Mutating an antibody Fv against ribonuclease H

The antibody covers a mixed surface on ribonuclease H from Candidatus Marinimicrobia: a largely hydrophobic patch where helices meet strands, a proline flanked by aspartates, and a helix end with the loop that follows it. All structures and binding effects here are computed predictions rather than measurements.

Target: MKTIYTDGSCKGNPGPGGWAVVMIDDSQTLQKYGGFDPDTTNNRMEISAAIAALKLLDRNESATIFTDSEYVKLGITQWLKNWKMKGWKTANKKSVKNQDLWQALDELNHSGIIWKYVAGHSGNDYNELCDQIAKGMIDAQGLGTDLLK

Starting Fv: VH: EVQLQESGPSLVKPSQTLSLTCSVTGDSLFFRVWSWIRKFPGNKLEYMGYINFPGITYYHPSLKSRISITRDTSKNQYYLQLNSVTTEDTATYYCASGVSNVWGAGTTVTVSS VL: DIVLTQSPATLSVTPGDSVSLSCRASQSVSILLHWYQQKSHESPRLLIKYASERLSGIPSRFSGSGSGTDFTLSINSVETEDFGMYFCQQGRGLPFTFGGGTKLEIK

Backbone model:
Amino acid sequence: MKTIYTDGSCKGNPGPGGWAVVMIDDSQTLQKYGGFDPDTTNNRMEISAAIAALKLLDRNESATIFTDSEYVKLGITQWLKNWKMKGWKTANKKSVKNQDLWQALDELNHSGIIWKYVAGHSGNDYNELCDQIAKGMIDAQGLGTDLLK
Amino acid sequence: EVQLQESGPSLVKPSQTLSLTCSVTGDSLFFRVWSWIRKFPGNKLEYMGYINFPGITYYHPSLKSRISITRDTSKNQYYLQLNSVTTEDTATYYCASGVSNVWGAGTTVTVSS
Amino acid sequence: DIVLTQSPATLSVTPGDSVSLSCRASQSVSILLHWYQQKSHESPRLLIKYASERLSGIPSRFSGSGSGTDFTLSINSVETEDFGMYFCQQGRGLPFTFGGGTKLEIK
């Protein structure tokens, strides 16, 4: 079963942002991925990292996905069901923030995915590697970096 | 290394649709932001828009009613469609990786009857 | 839209001269200002990102400075291959915008 770490970062909020995925596959091989968005927010990059992690999986493949974003964790575990039932409106009848990304995540998510929280700056090596990759993607403006090798 | 190449017509008549293809080699479209930029006669550059990895687009407000950016990740290509062109759309069109880090060679499109 | 004003429009120099190109933004762009070179019949090439970070393979005679609204591209000892157009581009706010360019030409 694959184990995946995710992270997002943004220079300014809003501003240019990066996301990262570090995947440890069944053979214990480490794979690194990253991306860039020129005008985004921290929360949007955190959701984008989660989407990227899900896209790396085969349909119905089980995995554990770690995030250090409470926003992503709460969205997946608590908010999505309510938003879908209420037609993607908040209590004040406004559209859900980042609805576009949440809808994309919901289409990929399934019961075989275990979502876990890692506290930011907890000393976890893979979470710190994701942070480095996400920031490196901002610095490189989306071109590959040495961190992805 | 990333390489981008534009292809499409060099001449389009007013009121028609301009359709361009960007073919990408040396990188995958899957996790990147891909842009279209044009340069008018007189060296004015305009950032037209982009498509990001989830498939979400941004379009310049002046073009929003006429522009479409799409992609086909299986072909490693992304596309520009600009509807209802006028002579003011005559320009050199560039595709670019990221915001504007690496540019294609550019293709000159003339809009003329 | 954030307007970028480049000056001078044309800069005529002899190889070996040192020059500075100016880019001023109508509002703060922090360090989200990038510099491009475009030679005749070529596509633009990114020289400097984030105001001062030179890309790999760009000669050390190119340097960038500034933050906020006032930015400078400096070329120490211009070489014959440096003649062409130079553009600044802001990445702070959509729509992203470019300056009008500075033409660097031989005197």

Binder residues are marked HC (heavy chain) or LC (light chain), and unmarked residues are the target's. Numbering runs sequentially along each chain, not by an antibody scheme. At the start, HC F31 and HC F53 lie on the patch around W19 and A52, both chains meet at P38, and HC N101, LC K49 and LC Y50 reach the stretch from I138 to L143. Each design is made from the baseline, the best sequence so far, and compared with it.

1. How would HC P54G change the interaction with the target? Result: It is predicted to weaken it. This CDR-H2 proline rests against L101, and the mutant cannot be placed reliably on the target. Glycine removes the side chain and loosens the backbone, either of which could account for the loss.

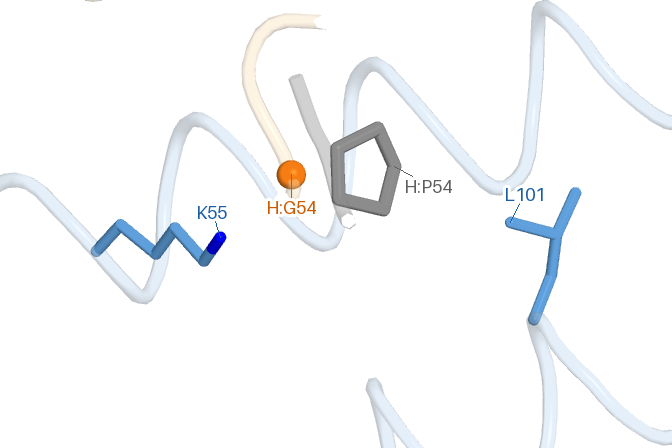
HC P54G near K55 and L101, with the old side chain gray, the new one orange and target residues blue. The close-ups each come from a single predicted structure, whose polar contacts are dashed; the description keeps to bonds found in a majority of the models.

2. What does HC F53Y/LC Y50R do to affinity? Result: It lowers predicted affinity. HC F53 sits among W19, S48, I51, A52 and K55, while LC Y50 hydrogen-bonds to the I138 backbone. No dependable complex emerges. Burying a hydroxyl in the hydrophobic patch may be costly, but the arginine could also be responsible.

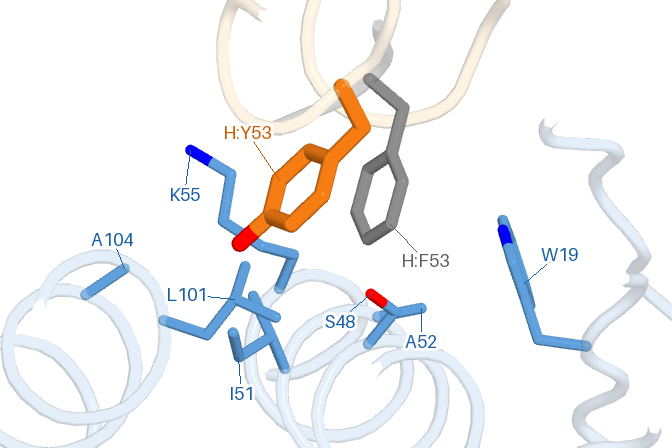
HC F53Y among W19, S48, I51, A52 and K55.

3. Is it true that HC Y50F/HC N101I would leave binding unaffected? Result: No, binding is expected to drop. HC Y50 lies against P38, and HC N101 in CDR-H3 hydrogen-bonds to the A140 backbone. Both mutations remove polar groups, a plausible cost, although the new contacts are uncertain.

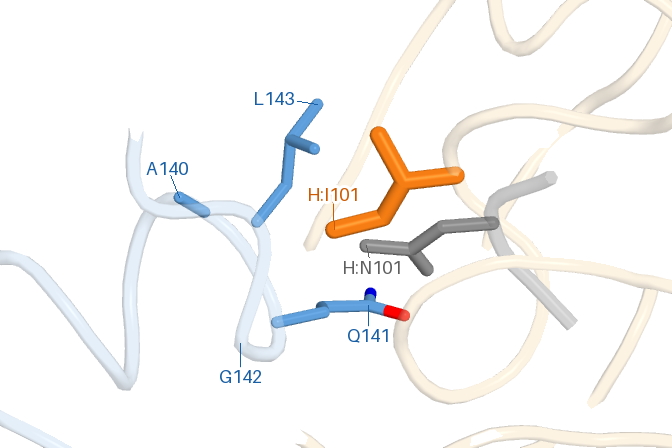
HC N101I beside A140, Q141, G142 and L143.

4. How would HC S97T/LC F96L change the interaction? Result: It would weaken it, by prediction. HC S97 only grazes L143, whereas LC F96 in CDR-L3 presses on P38. Aromatic rings pair well with proline, so leucine may be a poorer partner, but there is no trustworthy structure to check.

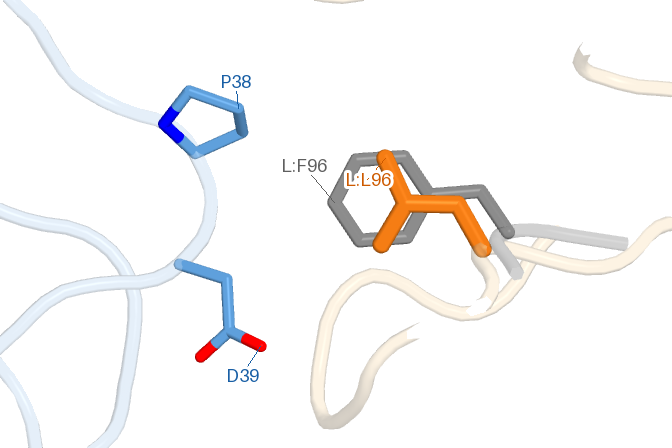
LC F96L beside P38 and D39.

5. What does HC F53L do to affinity? Result: Computed affinity falls. The binding mode becomes uncertain even though leucine is still hydrophobic. This suggests that the patch around W19 and A52 needs the breadth and flatness of the phenyl ring.

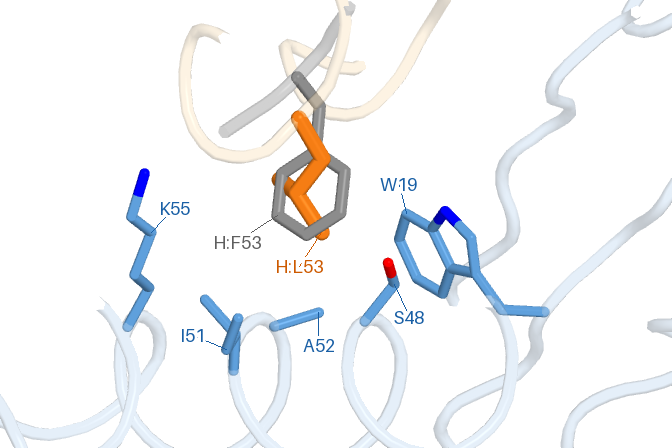
HC F53L among W19, S48, I51, A52 and K55.

6. Is it true that HC T57A would leave binding unaffected? Result: No, predicted binding rises greatly. Neither side chain at this CDR-H2 position keeps contact with the target, yet hydrogen bonds appear from HC Y50 to D37 and from HC N101 to Q141. The effect seems indirect, perhaps a resettling of the loop. HC T57A enters the baseline.

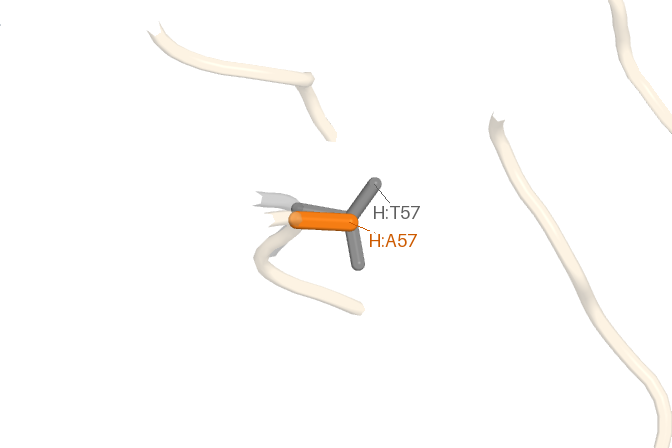
HC T57A, with no target residue near enough to draw.

7. How would HC I56L/LC Y50E change the interaction? Result: It is predicted to weaken it severely. HC I56 contacts D100 and L101, and LC Y50 lies along D139 and Q141. The mutant has no convincing placement. Glutamate may be repelled by D139, and leucine's different branching may add to the cost.

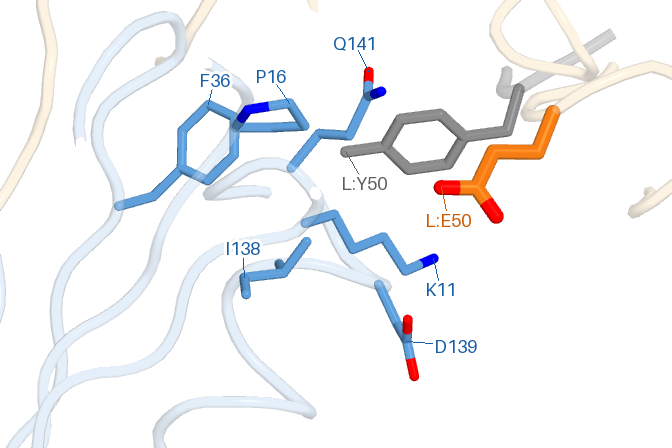
LC Y50E near I138, D139 and Q141.

8. What does LC Y50H/LC F96M do to affinity? Result: It sharply lowers modelled affinity. Histidine may fall short of the I138 backbone that tyrosine reaches, and methionine removes a ring from P38. With the bound arrangement unresolved, neither explanation can be singled out.

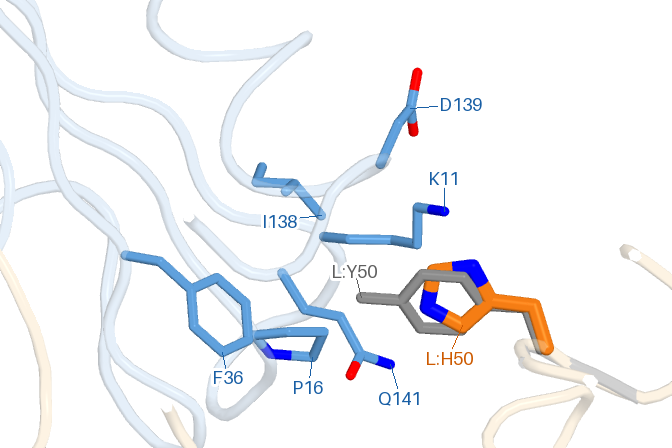
LC Y50H, overlaid on the earlier design's pose, near I138, D139 and Q141.

9. Is it true that HC Y50L/HC S97N/HC G98S/LC L32I would leave binding unaffected? Result: No, predicted binding drops steeply. HC Y50 bonds to D37 and covers P38, LC L32 meets P16, and the two CDR-H3 residues hardly reach the target. Leucine cannot keep the D37 bond, a likely cost, but four mutations and an uncertain structure leave the cause open.

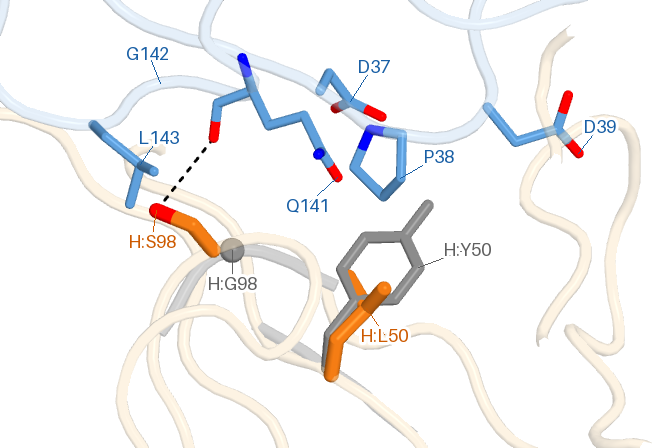
HC Y50L/HC G98S with D37, P38, Q141 and L143.

10. How would HC Y50N/HC F53Y change the interaction? Result: It is expected to weaken it greatly. No reliable complex is found. Asparagine is polar but lacks the ring and reach that let tyrosine engage both P38 and D37, and HC F53Y again brings a hydroxyl to the hydrophobic patch. Either could hurt.

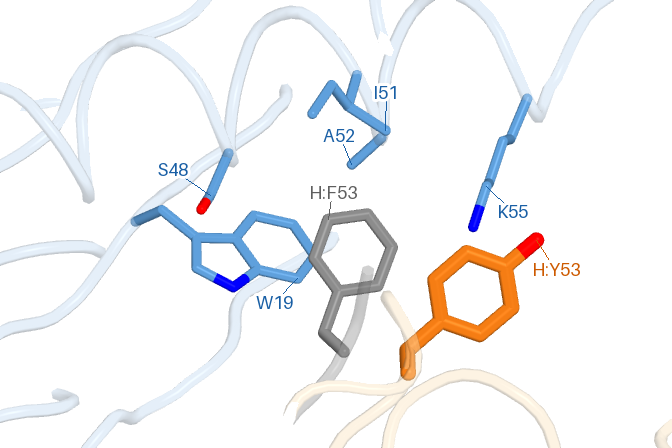
HC F53Y with W19, S48, I51, A52 and K55.

11. What does LC G91A do to affinity? Result: It leaves predicted affinity about the same. Like glycine, alanine at this CDR-L3 position only brushes P38, so the methyl group appears to add little. The bond from HC N101 to Q141 disappears without evident cost. The baseline keeps glycine.

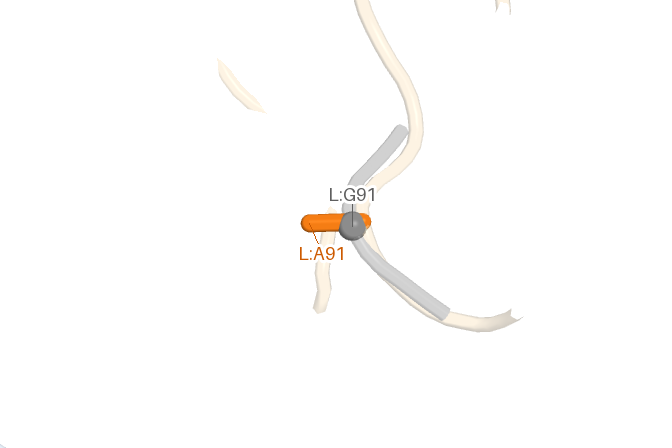
LC G91A, with no target residue close enough to show.

12. Is it true that HC P54W/LC H34Y would leave binding unaffected? Result: No, computed binding is far weaker. HC P54 touches L101, and LC H34 skims Q141. Both replacements are larger and might crowd the interface, though their positions cannot be established.

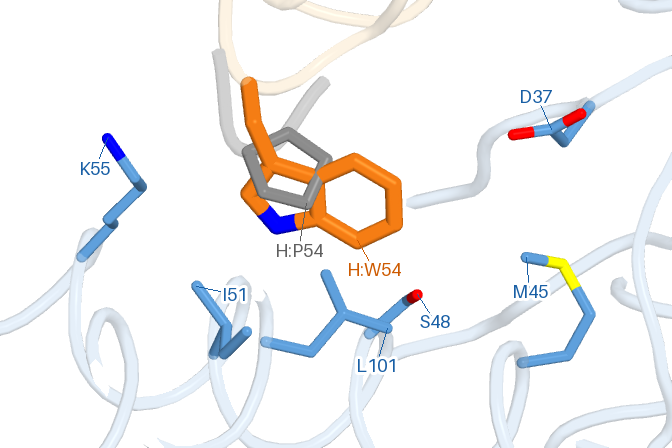
HC P54W near S48, I51, K55 and L101.

13. How would LC L32W change the interaction? Result: It is predicted to weaken it greatly. This CDR-L1 leucine fits against P16, and with tryptophan the complex is no longer well defined. The indole is probably too bulky for the space beside that target loop.

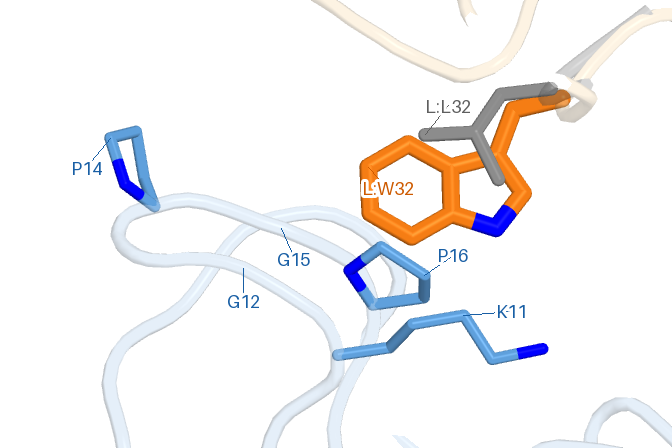
LC L32W, overlaid on the earlier design's pose, near P14, G15 and P16.

14. What does HC P54I/LC K49F do to affinity? Result: It raises predicted affinity. HC I54 trades proline's contact with L101 for S48 and I51 on a target helix. In the framework, LC F49 gives up lysine's bond to the D139 backbone and lies against A140 and Q141. Elsewhere, HC Y58 gains a bond to R44 and HC Y50 settles against D37, while HC F53 loses I51 and HC N101 loses its Q141 bond. Better packing probably outweighs the losses, and both mutations join the baseline.

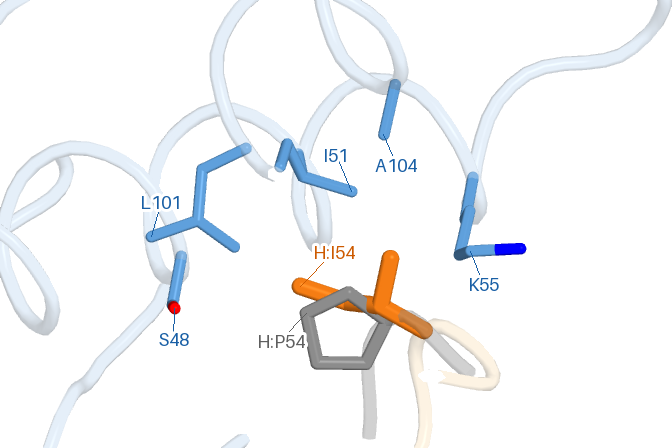
HC P54I near S48, I51 and L101.

15. Is it true that HC R32D/HC V99A/LC Y50V/LC G91L would leave binding unaffected? Result: No, binding is expected to rise. HC R32 only grazes G142 and T145, and aspartate makes no lasting contact. HC A99 still meets P38, which LC L91 merely brushes. LC V50 keeps Q141 but loses D139 and I138, including the backbone bond. These contacts do not explain the gain. All four mutations are carried forward.

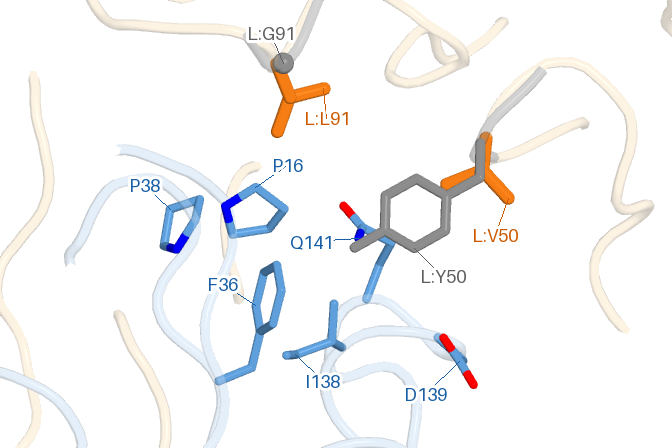
LC Y50V/LC G91L with P38, I138, D139 and Q141.

16. How would HC Y50R/HC Y58E/LC L32A/LC L94F change the interaction? Result: It would weaken it greatly, by prediction. HC R50 forms a salt bridge with D37 but gives up tyrosine's packing against P38 and its bond to the D39 backbone. HC E58 loses the R44 bond and puts a negative charge near D37. LC A32 leaves P16 and only skims Q141, while LC F94 gains a backbone bond to D39, which leucine hardly reached. HC A99 and LC F49 also lose packing. The new polar links seem too little to repay these losses.

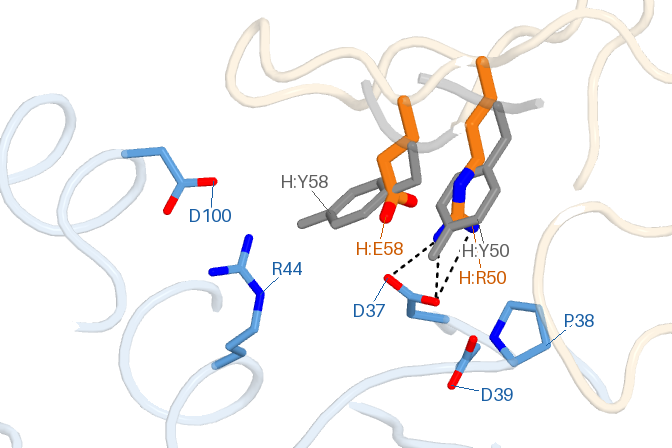
HC Y50R/HC Y58E near D37, P38, D39 and R44.

17. What does HC G98I/LC L91W do to affinity? Result: It raises computed affinity. HC G98 has no steady contact, whereas isoleucine reaches F36 and G142. LC W91 rests on P38, which leucine only brushed. HC A99 loses its packing with P38 and LC L55 with L143, but filling unused space with hydrophobic side chains apparently more than compensates. Both mutations are kept, with their separate shares unknown.

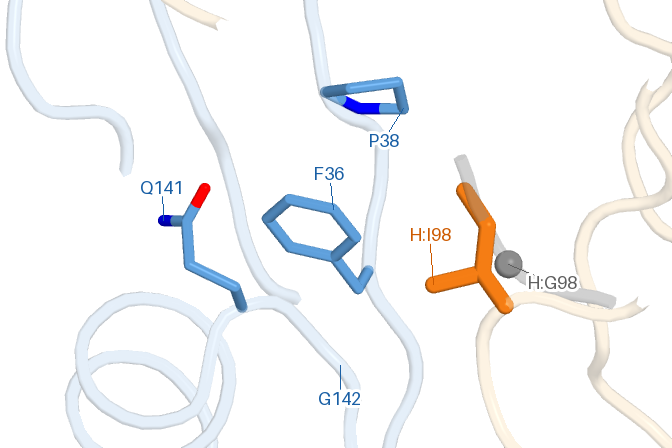
HC G98I near F36, P38, Q141 and G142.

Design 17 is the best overall and is predicted to bind far better than the start, with a confidently modelled interface. It carries HC R32D/P54I/T57A/G98I/V99A and LC K49F/Y50V/G91W.

Final Fv: VH: EVQLQESGPSLVKPSQTLSLTCSVTGDSLFFDVWSWIRKFPGNKLEYMGYINFIGIAYYHPSLKSRISITRDTSKNQYYLQLNSVTTEDTATYYCASIASNVWGAGTTVTVSS VL: DIVLTQSPATLSVTPGDSVSLSCRASQSVSILLHWYQQKSHESPRLLIFVASERLSGIPSRFSGSGSGTDFTLSINSVETEDFGMYFCQQWRGLPFTFGGGTKLEIK

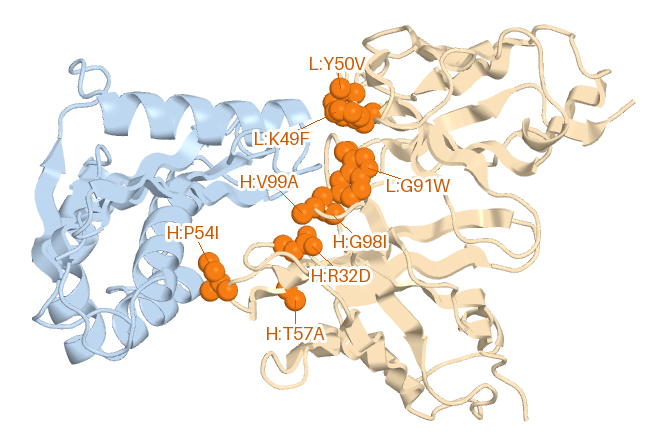
The final complex, with the target pale blue, the binder pale orange and side chains that differ from the start as orange spheres.

The predictions favor well-fitted hydrophobic packing supported by a few hydrogen bonds. The patch around W19 and A52 takes the rings of HC F31 and HC F53, with HC I54 and HC I56 on the adjoining helices. P38 suits an aromatic surround of HC Y50, LC W91 and LC F96, while HC Y50 also bonds to D37 and HC Y58 to R44. HC I98 covers F36, LC F49 covers A140, Q141 and L143, and P16 suits the medium-sized LC L32. Alanine is favored at HC 57 despite making no steady contact, and it is the only gain traced to a single mutation.

The predictions argue directly against glycine at HC 54, leucine at HC 53 and tryptophan at LC 32. Less certainly, because the mutations come in groups, they disfavor replacing HC Y50 or LC F96, adding a hydroxyl at HC 53, and placing acidic side chains near D37 or D139.